How can a small protein cover a patch of oily side chains while accommodating the charged and polar groups around it? That is the problem posed by this site on a helix-turn-helix transcriptional regulator from Bacteroidales.

Target sequence: MIQNKLFRDCLAAIPAEQKAEFDLSFGIAERISEILKAKRLIQKDFARLLNKRDSEISKWLTGRHNFTTQTIARIETALGSKLISIAH

Starting minibinder, 64 residues: MEKLKRMIEEADEALLNEEDVDYDKMFAEIMNEMEKVFKSQKKPSKETFLLIIRFARAIEKYSQ

The two are predicted to dock like this:
Amino acid sequence: MIQNKLFRDCLAAIPAEQKAEFDLSFGIAERISEILKAKRLIQKDFARLLNKRDSEISKWLTGRHNFTTQTIARIETALGSKLISIAH
Amino acid sequence: MEKLKRMIEEADEALLNEEDVDYDKMFAEIMNEMEKVFKSQKKPSKETFLLIIRFARAIEKYSQ
């Protein structure tokens, strides 16, 4: 059961820049997870595609990773799918 | 703080792997721990904000 007032107060206390930063990193991780699920790839398959350790991929997929543009491009190329687009 | 972090990470992993766990109980336990952490801090840290957002997103995923 979610405690609405306490939870809402916590969310409201987050500085806008920090919220935007975290929404980006979590959004990218969630998008990756969606693509992997759609392609029926597990985390180990993804790690092999990128030549990365399973532990690194686990951190990426929980949204704790600050993705560089280089890494984003590498993931997009490896999966054949877009992670982000530039707003118009 | 470390306990809250581990609990949220466990929930994220469970949702990602589609584990058959009692998410309602898991989220209730996380909320209780989050309350303890929030009350212990006069000014919430950056890590606290990160954890709050992670949990909010986990709740959203579970609700889909």

Every structure here, and every gain, loss or tie in binding, is computed rather than measured. Each step edits the baseline, the best design so far.

## Step 1: Positions 9 and 53

Do E to T at position 9 and I to L at position 53 compromise binding?

Prediction: No, they improve it, and both enter the baseline. In the binder's third helix, L53 keeps target I14, K19 and F22 but leaves F26. In its first, T9 gives up a salt bridge to target R64, and binder E13 forms one instead. Either edit could be responsible.

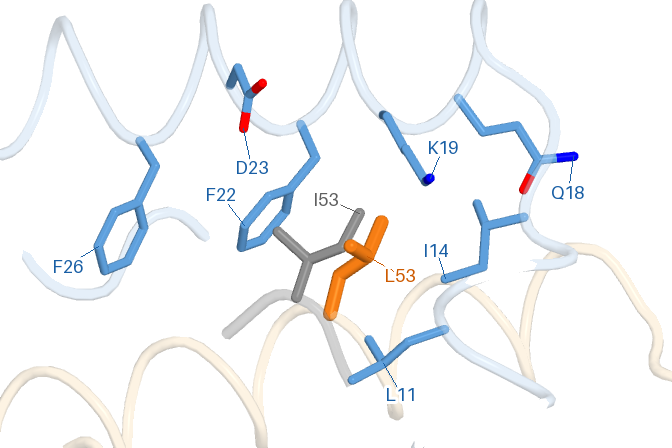
I to L at position 53 (old gray, new orange), with target I14, K19, F22 and F26 in blue. The close-ups each come from a single predicted structure, whose polar contacts are dashed; the text goes by what most predictions agree on, which may be fewer bonds.

## Step 2: Positions 12 and 35

What happens to affinity with D to S at position 12 and E to K at position 35?

Prediction: It falls, so the baseline stands. D12 rests against target T62, which the shorter serine only grazes. K35, in the second helix, reaches target L6, a nonpolar neighbour with little to offer its charge.

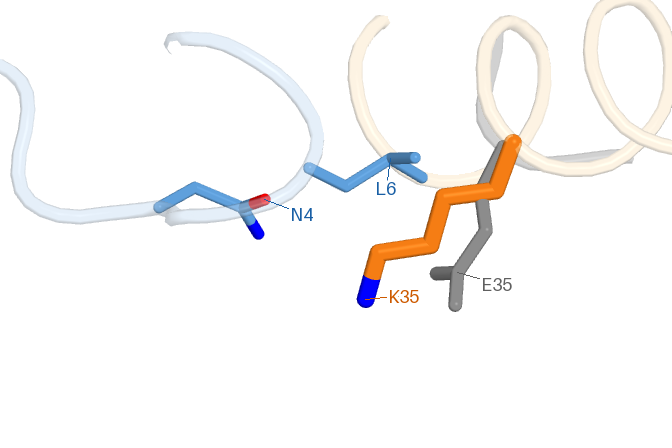
E to K at position 35, beside target N4 and L6.

## Step 3: Position 55

Good or bad for binding: F to W at position 55?

Prediction: Very bad. F55 lies against target F7, and the bulkier tryptophan may not fit there. The variant cannot be placed reliably, so crowding remains an inference.

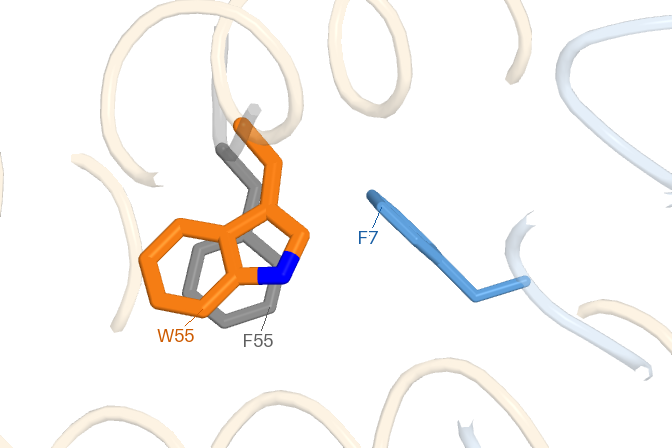
F to W at position 55, with target F7.

## Step 4: Positions 49 and 63

What is the net effect of F to A at position 49 and S to V at position 63?

Prediction: A gain in binding, and both edits carry forward. A49 leaves target P15 but keeps I14, while binder K46 gains a backbone hydrogen bond to target Q18. Removing the ring may let the helix settle, although V63 could contribute without any lasting target contact.

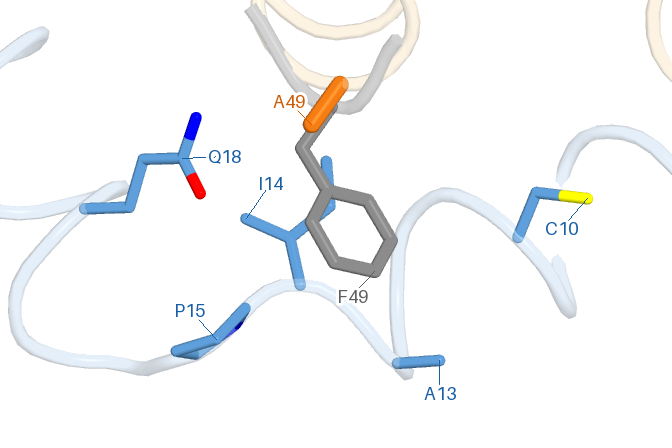
F to A at position 49, near target I14, P15 and Q18.

## Step 5: Position 53

Does L to M at position 53 compromise binding?

Prediction: Yes, so leucine stays. Both side chains meet target I14, K19 and F22, but binder K46 loses its hydrogen bond to target Q18. Flexible methionine may seat the helix less firmly.

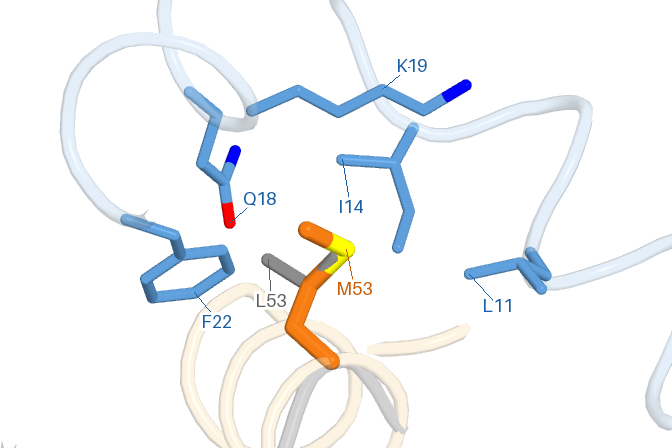
L to M at position 53, among target I14, K19 and F22.

## Step 6: Positions 9 and 54

How does affinity respond to T to Y at position 9 and R to E at position 54?

Prediction: It falls sharply. Y9 leans on target R64, and E54 replaces a like-charge pairing with a salt bridge to that arginine. Yet binder D12, E13 and L16 lose target T62, S58 and Q43, respectively. These first-helix losses may outweigh the local attraction.

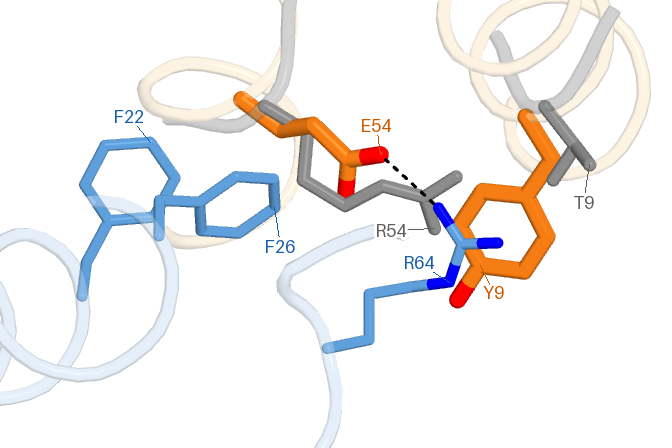
R to E at position 54 and T to Y at position 9, with target F22, F26 and R64.

## Step 7: Positions 49 and 57

Good or bad for binding: A to W at position 49 with R to M at position 57?

Prediction: Very bad. No dependable bound structure emerges. Tryptophan may crowd the spot where A49 meets target I14, and methionine cannot reproduce R57's salt bridge to target D23.

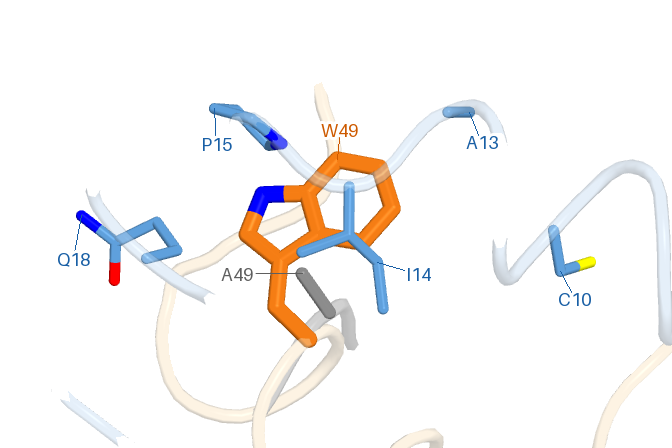
A to W at position 49, near target A13, I14 and P15.

## Step 8: Position 38

What is the net effect of F to L at position 38?

Prediction: A large gain in binding, giving a new baseline. Leucine keeps the ring's contacts with target L6, F7 and C10. Binder P44 and I52 now also reach C10, and binder L53 reaches target Q18, suggesting that the smaller side chain lets the surfaces close together.

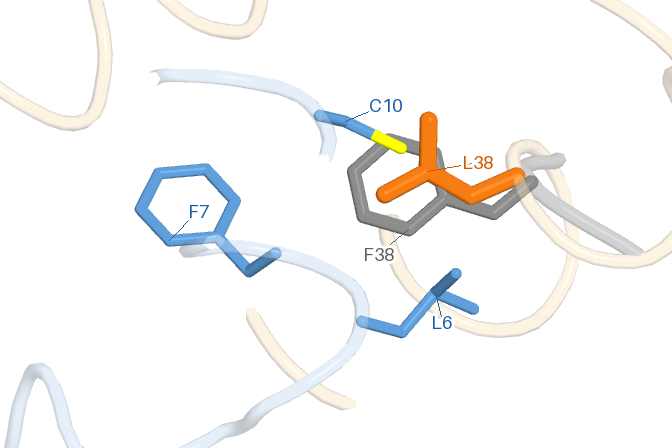
F to L at position 38, facing target L6, F7 and C10.

## Step 9: Positions 12 and 29

Do D to E at position 12 and E to K at position 29 compromise binding?

Prediction: Yes, severely. E12 keeps target T62 and adds a salt bridge to R64, while position 29 has no stable partner either way. However, binder M31, L50 and I52 lose target N4, F22 and F7, perhaps reflecting an unfavourable shift.

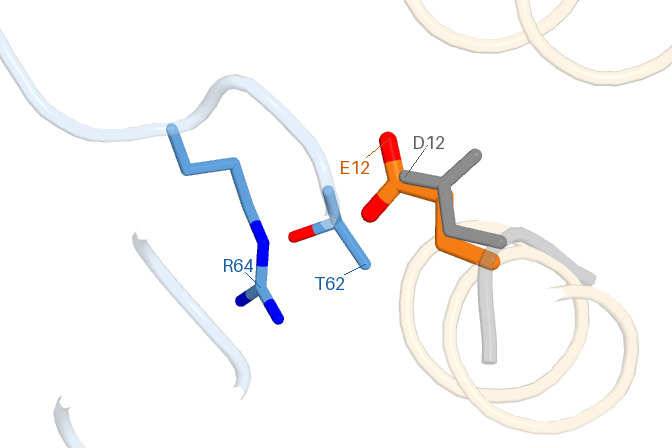
D to E at position 12, beside target T62 and R64.

## Step 10: Position 54

What happens to affinity with R to L at position 54?

Prediction: It drops steeply. Leucine keeps target F22 and trades R64 for F26. Binder E13 loses its bonds to target S58 and R64, and binder D12 leaves target T62. Despite its like-charged neighbour, R54 seems to support this polar network.

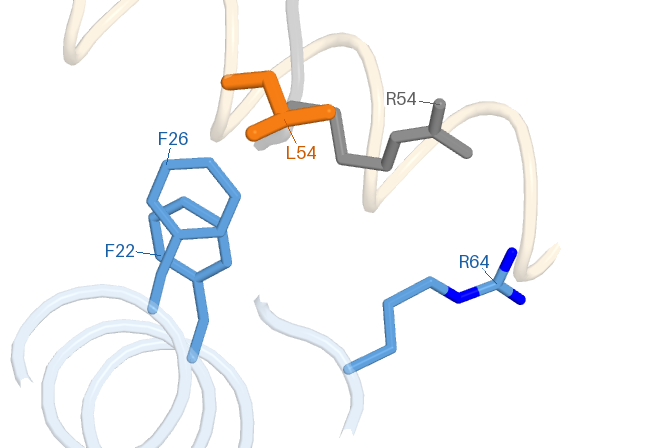
R to L at position 54, with target F22, F26 and R64.

## Step 11: Position 50

Good or bad for binding: L to M at position 50?

Prediction: Neither, so the baseline stays. Methionine preserves the nonpolar contact with target F22 and adds Q18, while binder R57 pairs with target E30. Extra contacts need not bring a benefit.

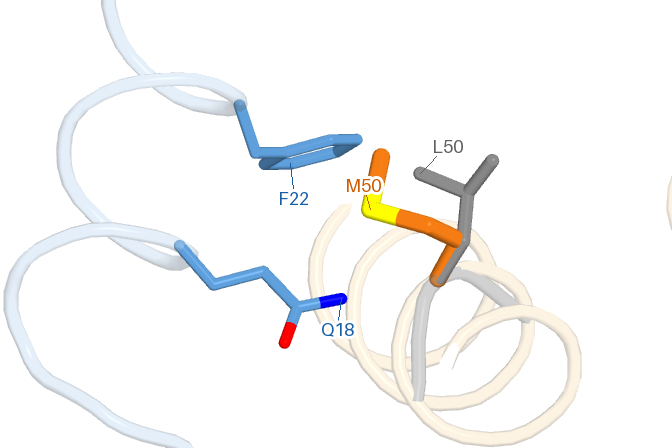
L to M at position 50, beside target Q18 and F22.

## Step 12: Position 52

What is the net effect of I to M at position 52?

Prediction: Essentially none, and isoleucine stays. Methionine loses target L11 but still covers F7, C10 and I14, apparently enough of this oily patch.

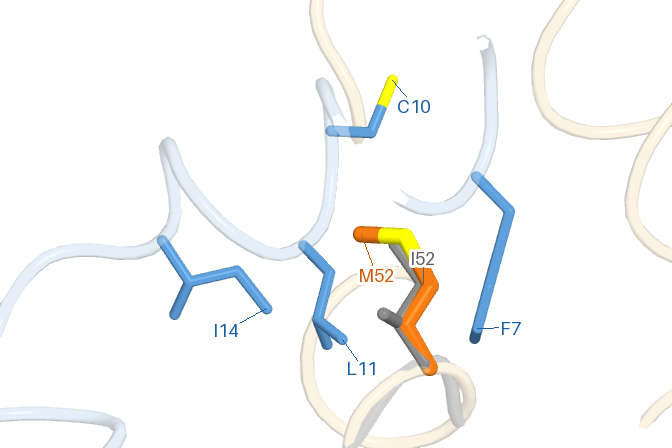
I to M at position 52, among target F7, C10, L11 and I14.

## Step 13: Positions 38 and 50

Do L to I at position 38 and L to V at position 50 compromise binding?

Prediction: No, they roughly match the baseline without replacing it. I38 keeps target L6 and C10 but loses F7, while V50 leaves target F22 and merely brushes Q18. The contacts do not explain why these losses are tolerated.

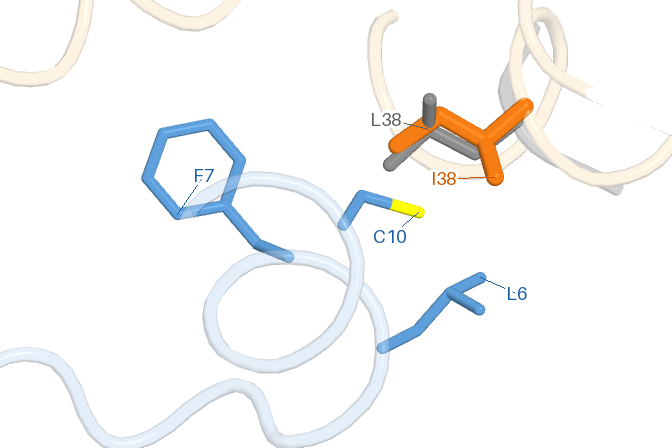
L to I at position 38, facing target L6, F7 and C10.

## Step 14: Positions 46 and 55

Where does affinity go with K to R at position 46 and F to L at position 55?

Prediction: It holds about steady, and neither edit is kept. R46 retains the backbone hydrogen bond to target Q18 and adds a salt bridge to E21, though binder E18 loses one to target K37. L55 still meets target F7, so a ring appears dispensable.

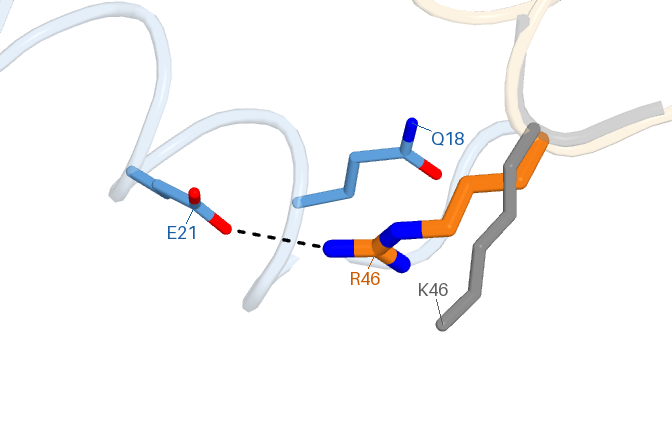
K to R at position 46, near target Q18 and E21.

## Step 15: Position 54

Good or bad for binding: R to H at position 54?

Prediction: Very bad. Histidine keeps target F22 and R64 and adds F26, but binder E13 again loses target S58 and R64. A short ring seems unable to replace arginine's long chain.

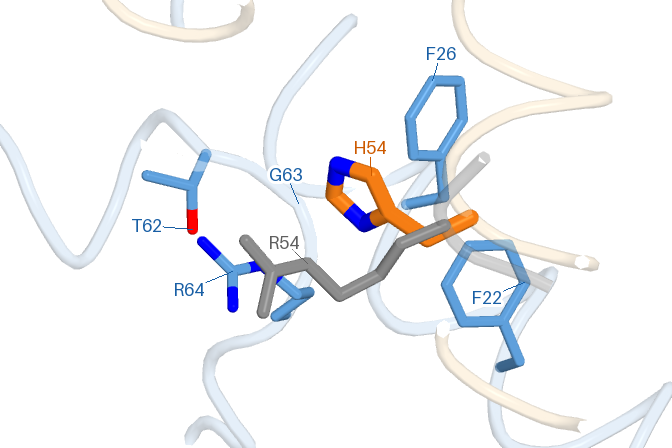
R to H at position 54, with target F22, F26 and R64.

## Step 16: Positions 38 and 56

What is the net effect of L to A at position 38 and A to W at position 56?

Prediction: A large loss in binding, with no trustworthy model of the complex. A38 may leave a gap beside target L6, F7 and C10, and W56 may overfill alanine's niche against target F7 and L11.

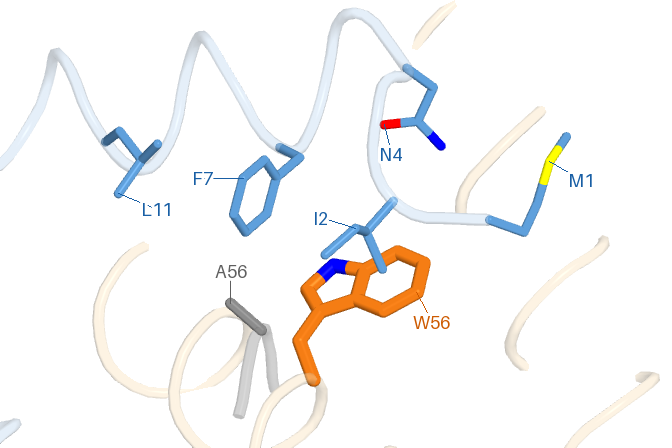
A to W at position 56, near target I2, F7 and L11.

## Step 17: Positions 9 and 52

Do T to E at position 9 and I to M at position 52 compromise binding?

Prediction: Yes. E9 regains its salt bridge to target R64, but M52 loses target I14 and binder R57 loses target D23. Since M52 alone is neutral, suspicion falls on E9 or the combination.

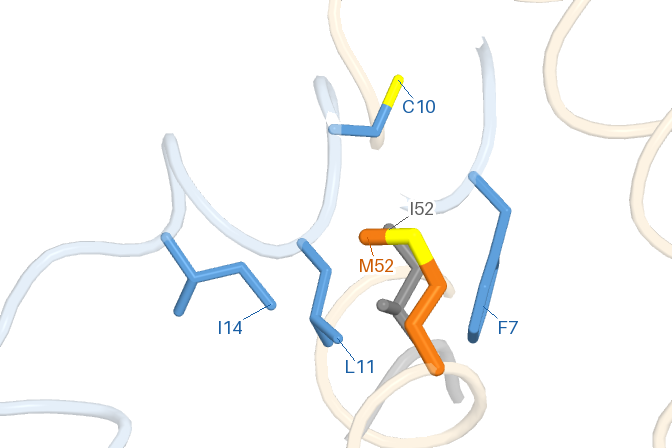
I to M at position 52, with target F7, C10, L11 and I14.

## Step 18: Positions 38 and 53

What happens to affinity with L to Y at position 38 and L to F at position 53?

Prediction: It falls sharply. Y38 loses target F7, and F53 shifts from target I14 and Q18 toward D23 and F26. Either ring, or both, may wedge the surfaces apart.

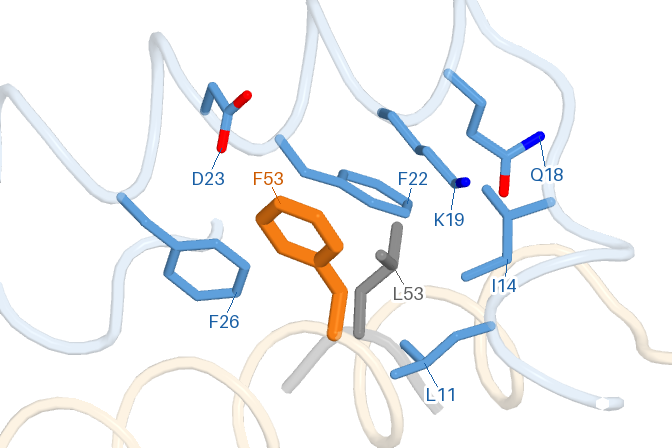
L to F at position 53, among target I14, F22, D23 and F26.

## What this target wants

The best design is the baseline from step 8, carrying T9, L38, A49, L53 and V63. It is predicted to bind far better than the start.

Final sequence: MEKLKRMITEADEALLNEEDVDYDKMFAEIMNEMEKVLKSQKKPSKETALLILRFARAIEKYVQ

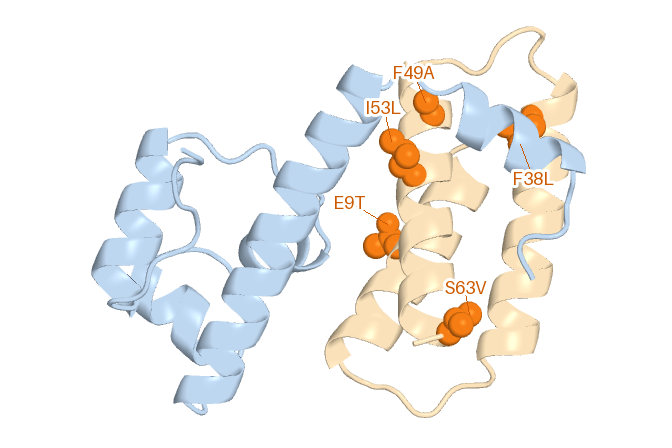
The final complex, with the target pale blue, the binder pale orange and changed side chains as orange spheres.

The predictions favour modest nonpolar side chains against target F7, C10, L11, I14 and F22: leucine or isoleucine at binder position 38, isoleucine or methionine at 52, leucine at 53, and alanine at 49 and 56. Position 50 accepts several nonpolar residues, and 55 takes phenylalanine or leucine. Around this core, they favour R57 paired with target D23, and R54 with D12 and E13 engaging target T62, S58 and R64.

They argue against tryptophan at 55, a ring at 38 and, from paired edits only, rings at 49, 53 and 56. They also discourage replacing R54 or adding glutamates near target R64, where each such salt bridge comes with lost contacts elsewhere and weaker predicted binding.